# Side-chain replacements in a minibinder against cysteine dioxygenase

The target was cysteine dioxygenase from Pseudomonadota.

Target sequence: MTIIEQRDQAVTETVGRVRLIEQQHGVNYDALGKIRDELIDLTRNKEMFPRSSFPITEDGGSAVYRISEDSDHRYALYASVGAVGKSVPPHNHTTWAVIVGVYGDELNRFYQRTDDASTEGYAELEETGSSVVHHGNGVVFLPDDIHAISTDDSEPTVHLHMYGLALDYLHERLVFDQAGKTVKTMSIRTDIQTPVA

Starting binder sequence: MSEVFTSLYLYAYQFSPKERKKFEEKVEREKKRVEENGEPPLPFEEFLDEFFKENPEIYEKHKKKLERLKKLGFTMEAIAMLLGII

Predicted structure:
């Protein structure tokens, strides 16, 4: 069985277990922790997710690859390639999200809103913690949880992201400018690619 | 605040911390100019062109990403693509 066939089988089995976890336990931090553990197990063999399957863009930028997605667009699994020096503003996902590391380190900062959400376009954030995501660990997010990502490594990162609903169906995600105290609805992305064999 | 300024502050995440500070200082000067003169802000692309003309060393580091943004258009979606927001 080829490495691609091994990956496809492992992904199919993992997504099956993730569906059962969500169906049986709902969406909460304990359930998302179980989902994170499934993705950590999936990525234990890094050779199934080689850097060569997930190149950076031609201009040296970050990229996103769709690994799996159910027919109803749920339980979508992506490889996220983080360019060197990547800095991502605070944002949410409007669905649950789980991130696990494969290659390289990404600093995740966590935030909560401290305003009352009553003034359009206005938001105040407080950083509540941080975690470096690397191979062997991960982070979980409820739909409204806010995080930012940064890298300062010498080479691109490869991390897996799983969402309850596919990225290109998330029309209401919020992106924040912490310094300017603003918030805006983020457009969906249309640049999701297929892994390179 | 104008949508242009929100987009400029988000685009600033493309830069290193030192470069970002220079970029944000220009954004603040533009906000002050707009408020004092009652004029509309520069369009997003025009603001970037002026910044890179003033800072050719920064332009050289970022010109491929700027070219990609020009091809995609100066939209929030294109900025999200460049930043790698997922």
């Amino acid at each position: 069985m080829t490495i691609i066939e091994q990956r496809d089988q492992a992904v199919t089995e993992t997504v099956g277990r993730v569906r059962l976890i969500e169906q049986q336990h709902g969406v909460n931090y304990d359930a998302l922790g179980k989902i994170r553990d499934e993705l950590i197990d999936l990525t234990r063999n890094k050779e199934m997710f080689p850097r060569s399957s997930f190149p950076i863009t031609e201009d040296g930028g970050s990229a996103v690859y769709r690994i799996s997605e159910d027919s109803d667009h749920r339980y979508a699994l992506y490889a996220s390639v983080g360019a060197v020096g990547k800095s991502v503003p605070p944002h949410n996902h409007t669905t649950w999200a789980v991130i696990v590391g494969v290659y390289g380190d990404e600093l995740n900062r966590f935030y909560q809103r401290t305003d009352d959400a009553s003034t359009e376009g206005y938001a105040e954030l407080e950083e509540t913690g941080s975690s470096v995501v690397h191979h062997g660990n991960g982070v979980v997010f409820l739909p409204d949880d806010i995080h930012a990502i940064s890298t300062d490594d010498s080479e691109p990162t490869v991390h897996l992201h799983m969402y309850g609903l596919a990225l290109d169906y998330l029309h209401e995600r919020l992106v924040f400018d912490q310094a300017g105290k603003t918030v805006k609805t983020m457009s969906i992305r249309t640049d999701i690619q297929t892994p390179v064999a | 605040m104008s949508e242009v300024f929100t987009s400029l502050y988000l685009y600033a995440y493309q830069f290193s911390p030192k470069e970002r500070k220079k970029f944000e200082e220009k954004v603040e000067r533009e906000k002050k100019r707009v408020e004092e003169n009652g004029e509309p802000p520069l369009p997003f692309e025009e603001f970037l062109d002026e910044f890179f003309k003033e800072n050719p060393e920064i332009y050289e580091k970022h010109k491929k990403k700027l070219e990609r943004l020009k091809k995609l258009g100066f939209t929030m979606e294109a900025i999200a693509m460049l930043l790698g927001i997922i």

All structures and binding outcomes described here were computed, not measured.

## Trial 1

The binder received Glu3→Trp and Arg68→His. Glu3, in helix 1, had formed a salt bridge with target Lys184, and Arg68, in helix 4, another with target Asp59. Predicted affinity decreased relative to the starting design. The variant could not be placed reliably, perhaps because both charge pairs were removed.

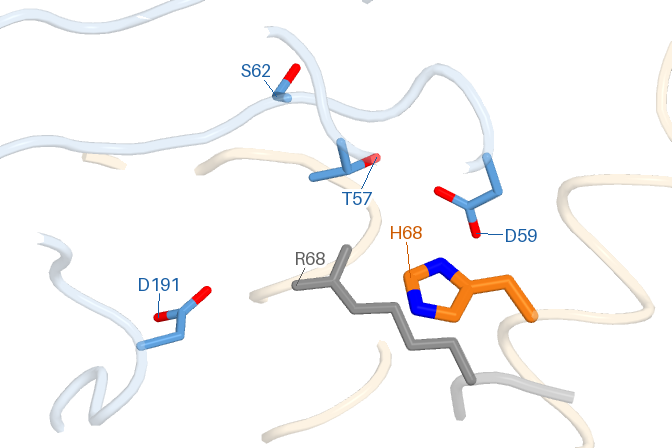
Arg68→His, with the old side chain in gray, the new one in orange, and target Thr57, Asp59, Ser62 and Asp191 in blue. The close-ups each come from a single predicted structure, whose polar contacts are dashed; some don't hold up in repeat predictions, and the text doesn't count them.

## Trial 2

Tyr13→Gln replaced a helix 1 ring that lay against target Ser87, Val88 and Pro89, while Leu82→Phe changed a helix 5 residue that only grazed target Asp59. The calculation disfavored the pair. No dependable binding geometry emerged, and loss of the aromatic surface was one plausible cause.

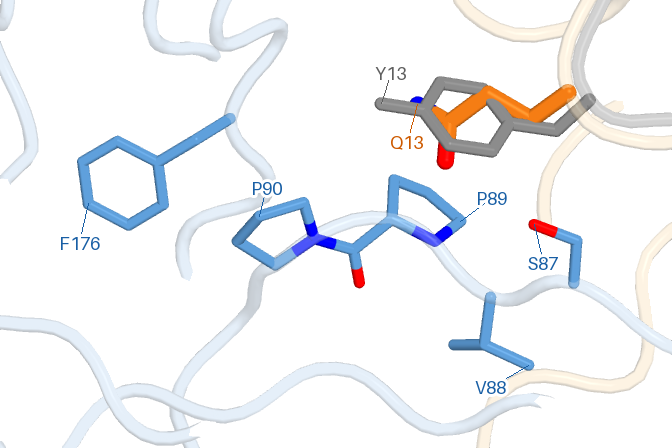
Tyr13→Gln, superimposed on the earlier pose, beside target Ser87, Val88 and Pro89.

## Trial 3

Leu10→Met was combined with Arg68→Lys. Leu10, in helix 1, had touched target Pro89 and Val175, and Arg68 had paired with target Asp59. Predicted affinity decreased, and the binder's placement was uncertain. Since hydrophobicity and charge were preserved, side-chain shape may have mattered.

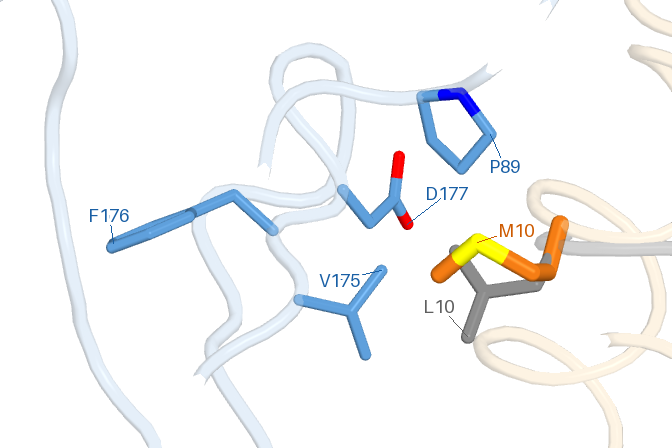
Leu10→Met near target Pro89, Val175 and Asp177.

## Trial 4

The replacements were Glu77→Lys and Ile86→Val. Glu77, in helix 5, had hydrogen-bonded to target Thr190. The terminal Ile86 had occupied a pocket lined by target Val64, Tyr78, Ser80, His161, Tyr163 and Leu167. This variant was disfavored by the calculation. Its contacts could not be assigned, but either the charge reversal or an underfilled pocket could have been responsible.

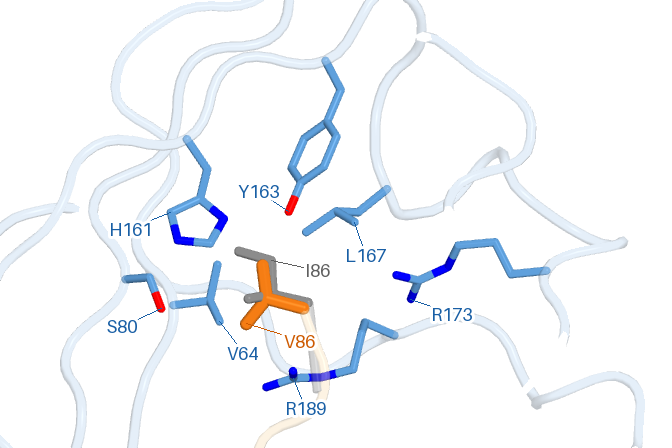
Ile86→Val among target Val64, His161, Tyr163 and Leu167.

## Trial 5

Glu77→Asp, Leu83→Tyr and Gly84→Gln altered helix 5 and the following loop. Glu77 had bonded to target Thr190, Leu83 had rested on target Pro89, and Gly84 had brushed target Ser62, Lys86, Val88 and Arg189. Predicted affinity decreased sharply. No trustworthy complex resulted, possibly because the larger residues at 83 and 84 crowded the binder's tail.

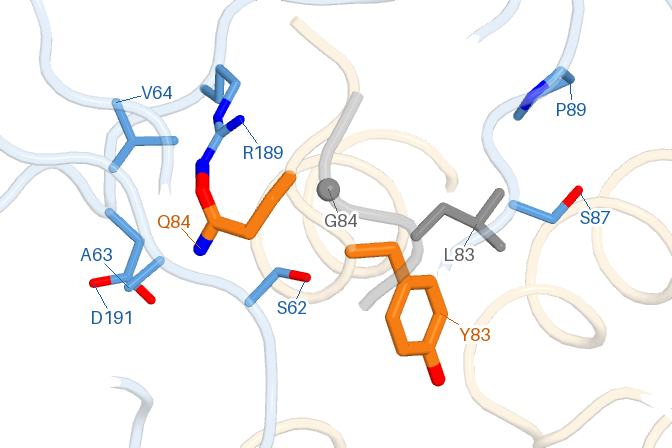
Gly84→Gln and Leu83→Tyr with target Ser62, Pro89 and Arg189.

## Trial 6

Tyr13→Asn, Glu77→Ser and Ala80→Met came together. Tyr13 had covered the target's Ser87–Pro89 loop, Glu77 had engaged target Thr190, and Ala80, in helix 5, had just reached target Arg189. The calculation strongly disfavored the set and left its orientation unresolved. Shortening two contacting residues probably contributed, although added bulk at 80 could also have interfered.

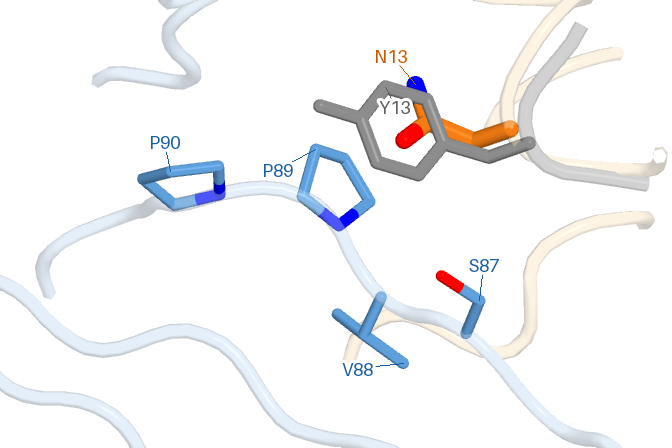
Tyr13→Asn beside target Ser87, Val88, Pro89 and Pro90.

## Trial 7

This trial made Met1→Ser, Arg68→His and Ile85→Arg. Met1 had contacted target Thr182, Arg68 had paired with target Asp59, and Ile85 had nestled among target Val88, Pro89, His91 and Met186. A large decrease in predicted affinity followed. The modelled arrangement was unreliable, but introducing a charge into the largely nonpolar surroundings of position 85 was a likely cost.

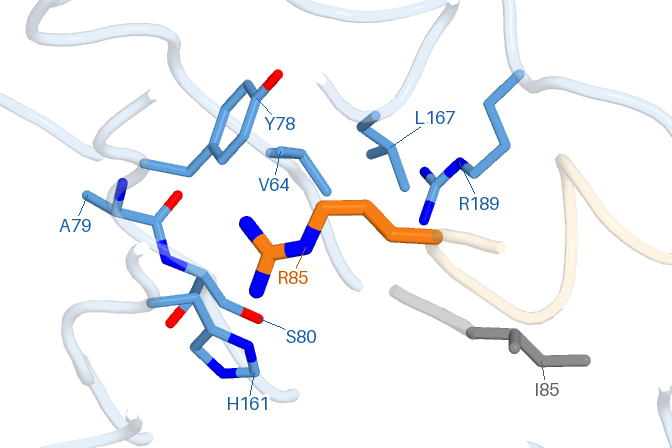
Ile85→Arg, superimposed on the earlier pose, with target Val64, Tyr78, His161 and Arg189.

## Trial 8

Ser7→Asn, in helix 1, and Ser16→Pro, in the next loop, replaced residues with no persistent target contact. Predicted affinity increased, and this became the best design so far.

Neither new residue engaged the target steadily. Elsewhere, binder Met76 gained contact with target Met186, the Ile86 backbone exchanged a hydrogen bond to target His91 for one to Arg173, and Tyr13 lost target Ser87 and Val88. These shifts did not clearly explain the gain, though proline may have stiffened the loop.

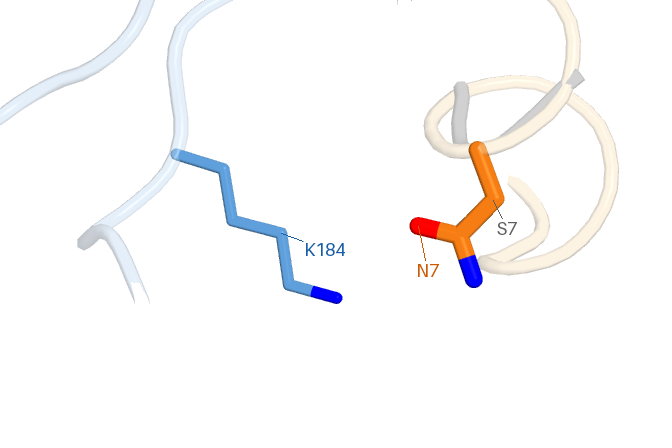
Ser7→Asn shown with target Lys184.

## Trial 9

Tyr13→Gln, Leu83→Trp and Ile86→Leu were added to the design carrying Asn7 and Pro16. Tyr13 had touched target Pro89 and Pro90, Leu83 had also met Pro89, and Ile86 had filled its pocket. The combination was strongly disfavored by the calculation. No credible placement was found, suggesting that at least one of these hydrophobic contacts depended on a close fit.

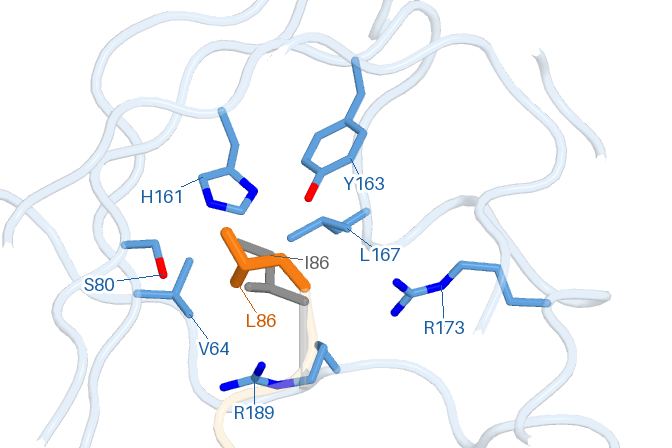
Ile86→Leu among target Val64, His161, Tyr163 and Leu167.

## Trial 10

Gln14→His in helix 1 accompanied Met81→Glu and Leu82→Phe in helix 5. Only Met81 had held a steady contact, with target Asp191. The calculation favored the variant, which became the best design so far.

Glu81 stayed against Asp191 despite their like charges, while His14 and Phe82 found no lasting partners. Binder Tyr13 regained target Val88 and made a backbone hydrogen bond to target Ser87, but binder Glu77 and Ile86 lost some packing. The benefit may have been indirect, since the new residues' contacts did not account for it.

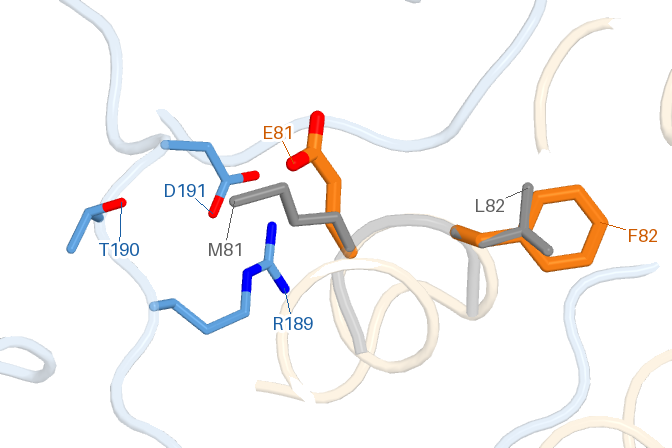
Met81→Glu and Leu82→Phe with target Arg189, Thr190 and Asp191.

## Trial 11

Tyr13→Ile was paired with Glu77→Thr. Tyr13 had spanned target Val88 to Pro90 and hydrogen-bonded to target Ser87 and Gln178, while Glu77 had bonded to target Thr190. Predicted affinity decreased greatly, and the complex was poorly defined. The shorter, branched side chains may have been unable to reach those partners.

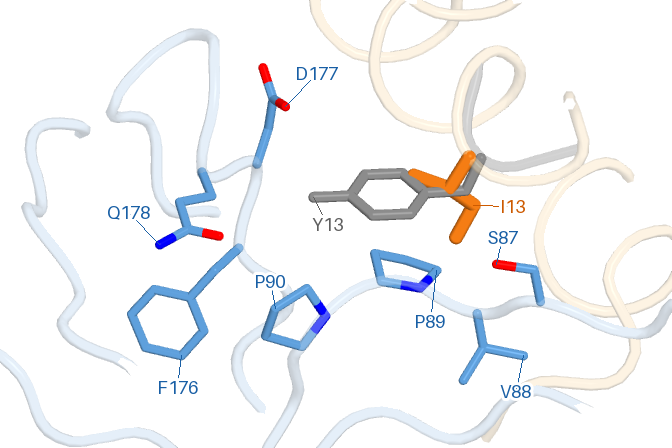
Tyr13→Ile, superimposed on the earlier pose, near target Val88, Pro89, Pro90 and Gln178.

## Trial 12

The binder received Leu72→Tyr, Met76→Asp and Glu81→Phe. Leu72, in helix 4, had lacked a steady partner. In helix 5, Met76 had lain against target Lys184 and Met186, and Glu81 against target Asp191. The calculation disfavored the set.

Tyr72 reached target Asp191 and Phe81 met target Val175, Lys184 and Met186, but Asp76 held no stable contact. Losing the methionine's packing, along with a hydrogen bond from binder Glu77 to target Thr190, may have outweighed the gains.

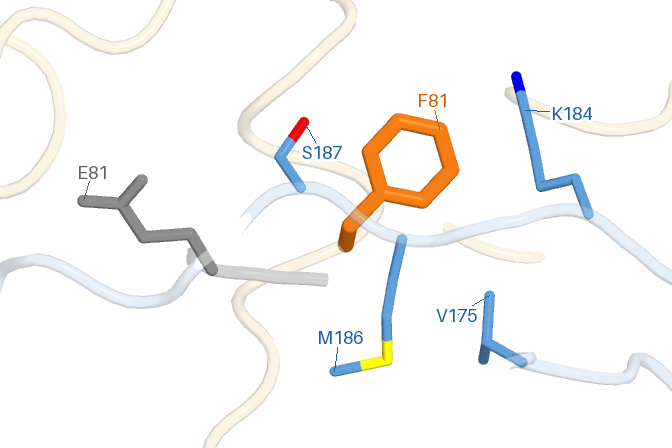
Glu81→Phe, with the old binder superimposed on the new pose, near target Val175, Lys184 and Met186.

## Trial 13

Tyr9→Arg, Lys65→Arg and Glu77→Asp changed helices 1, 4 and 5. Tyr9 had touched target Asp177 and Gly180, Lys65 had hydrogen-bonded to the backbone of target Val84, and Glu77 to target Thr190. Predicted affinity increased greatly, making this the best design so far.

Arg9 formed a salt bridge with target Asp177, and Arg65 formed one with target Asp59 while touching Gly61. Asp77 bonded to the backbone of target Ser187. The new charge pairs offered a plausible explanation, although no replacement was tested alone. Glu77→Asp had also appeared in trial 5, suggesting that its companions there caused the decrease.

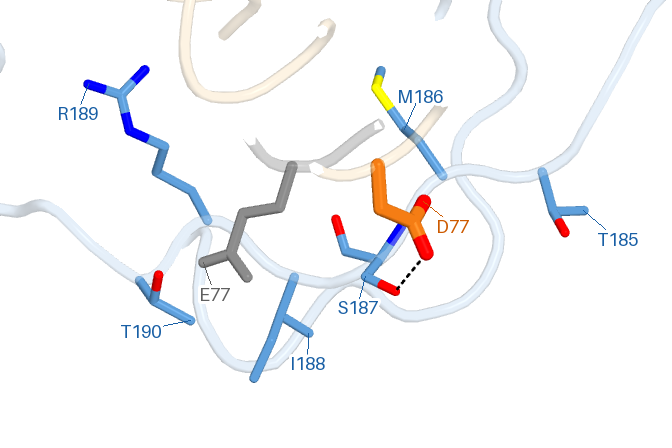
Glu77→Asp alongside target Met186, Ser187 and Thr190.

## Trial 14

Glu3→Tyr, Arg9→Tyr and Met76→Tyr were introduced together. Glu3 and Arg9 had formed salt bridges with target Lys184 and Asp177, and Met76 had contacted target Val175, Lys184 and Met186. The variant was disfavored by the calculation.

Tyr3 had no steady partner, Tyr9 lay against target Asp177, Ala179 and Gly180, and Tyr76 retained only Lys184. Aromatic packing apparently did not make up for the lost charge pairs and methionine contacts.

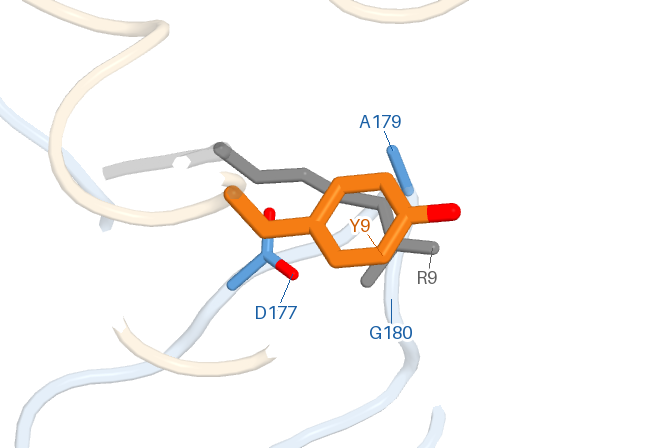
Arg9→Tyr beside target Asp177, Ala179 and Gly180.

## Trial 15

Glu3→Met and Glu81→Thr replaced two acidic residues, the first paired with target Lys184 and the second adjoining target Arg189 and Asp191. Predicted affinity decreased.

The binder shifted, with Met3 only skimming target Thr182 to Lys184, and Thr81 touching Lys184 and hydrogen-bonding to target Ser187. The lost salt bridge or the shift may have cost more than relieving the repulsion at 81 returned.

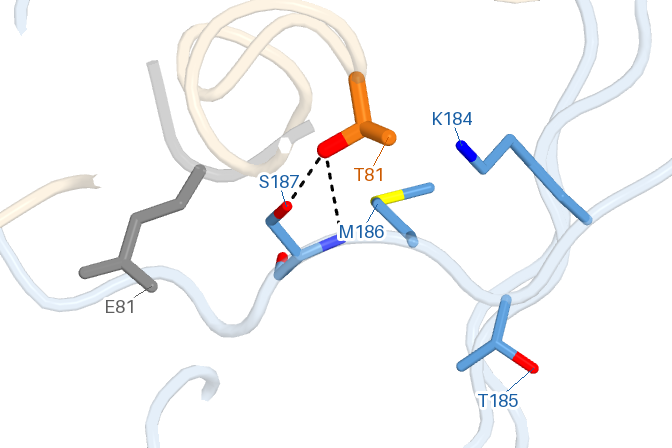
Glu81→Thr, with the old binder superimposed on the new pose, near target Lys184 and Ser187.

## Trial 16

Leu10→Met was combined with Arg65→Tyr. Leu10 had touched target Pro89 and Asp177, and Arg65 had paired with target Asp59 and contacted Gly61. The calculation disfavored the pair.

Met10 instead met target Val175, and Tyr65 leaned on Asp59 without a complementary charge. Binder Glu3 also lost its salt bridge to target Lys184, so weaker electrostatic pairing was a likely cause.

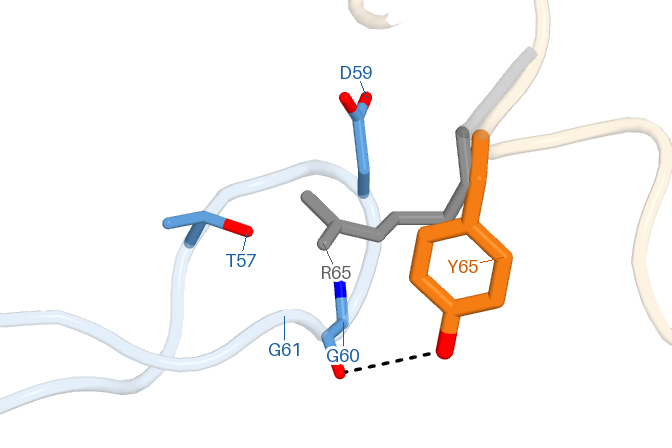
Arg65→Tyr near target Thr57, Asp59, Gly60 and Gly61.

## The resulting design and the target's preferences

The best design overall came from trial 13, with a predicted affinity far above that of the start. It carried Ser7→Asn, Tyr9→Arg, Gln14→His, Ser16→Pro, Lys65→Arg, Glu77→Asp, Met81→Glu and Leu82→Phe.

Final binder sequence: MSEVFTNLRLYAYHFPPKERKKFEEKVEREKKRVEENGEPPLPFEEFLDEFFKENPEIYEKHKKRLERLKKLGFTMDAIAEFLGII

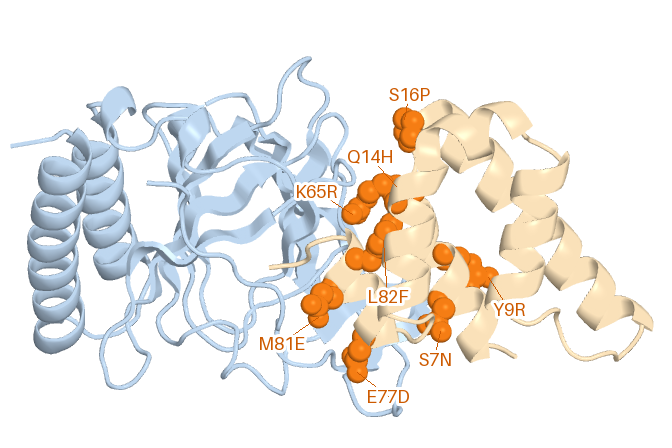
The final complex, with the target in pale blue, the binder in pale orange and side chains that differ from the start as orange spheres.

Because replacements always came in groups, preferences at single positions remained inferences. The predictions favored a hydrophobic binder tail, with Ile85 against target Val88, Pro89, His91 and Met186. Ile86 sat among target Val64, His161 and Leu167, its backbone bonded to target His93, Tyr163 and Arg173. They also favored keeping binder Leu10, Leu83 and the aromatic Tyr13 around target Pro89, and a flexible, nonpolar Met76 against target Val175, Lys184 and Met186.

Around this core, the predictions favored complementary charges: binder Glu3 for target Lys184, Arg9 for target Asp177, and Arg65 and Arg68 near target Asp59. An acidic hydrogen-bond acceptor at binder position 77 suited the target's Ser187–Thr190 loop, and Glu81 was tolerated beside target Asp191. The calculation disfavored combinations that removed the complementary charges, replaced Tyr13 or Met76, enlarged binder residues 83 or 84, or altered either terminal isoleucine, even when Ile86 became only valine or leucine.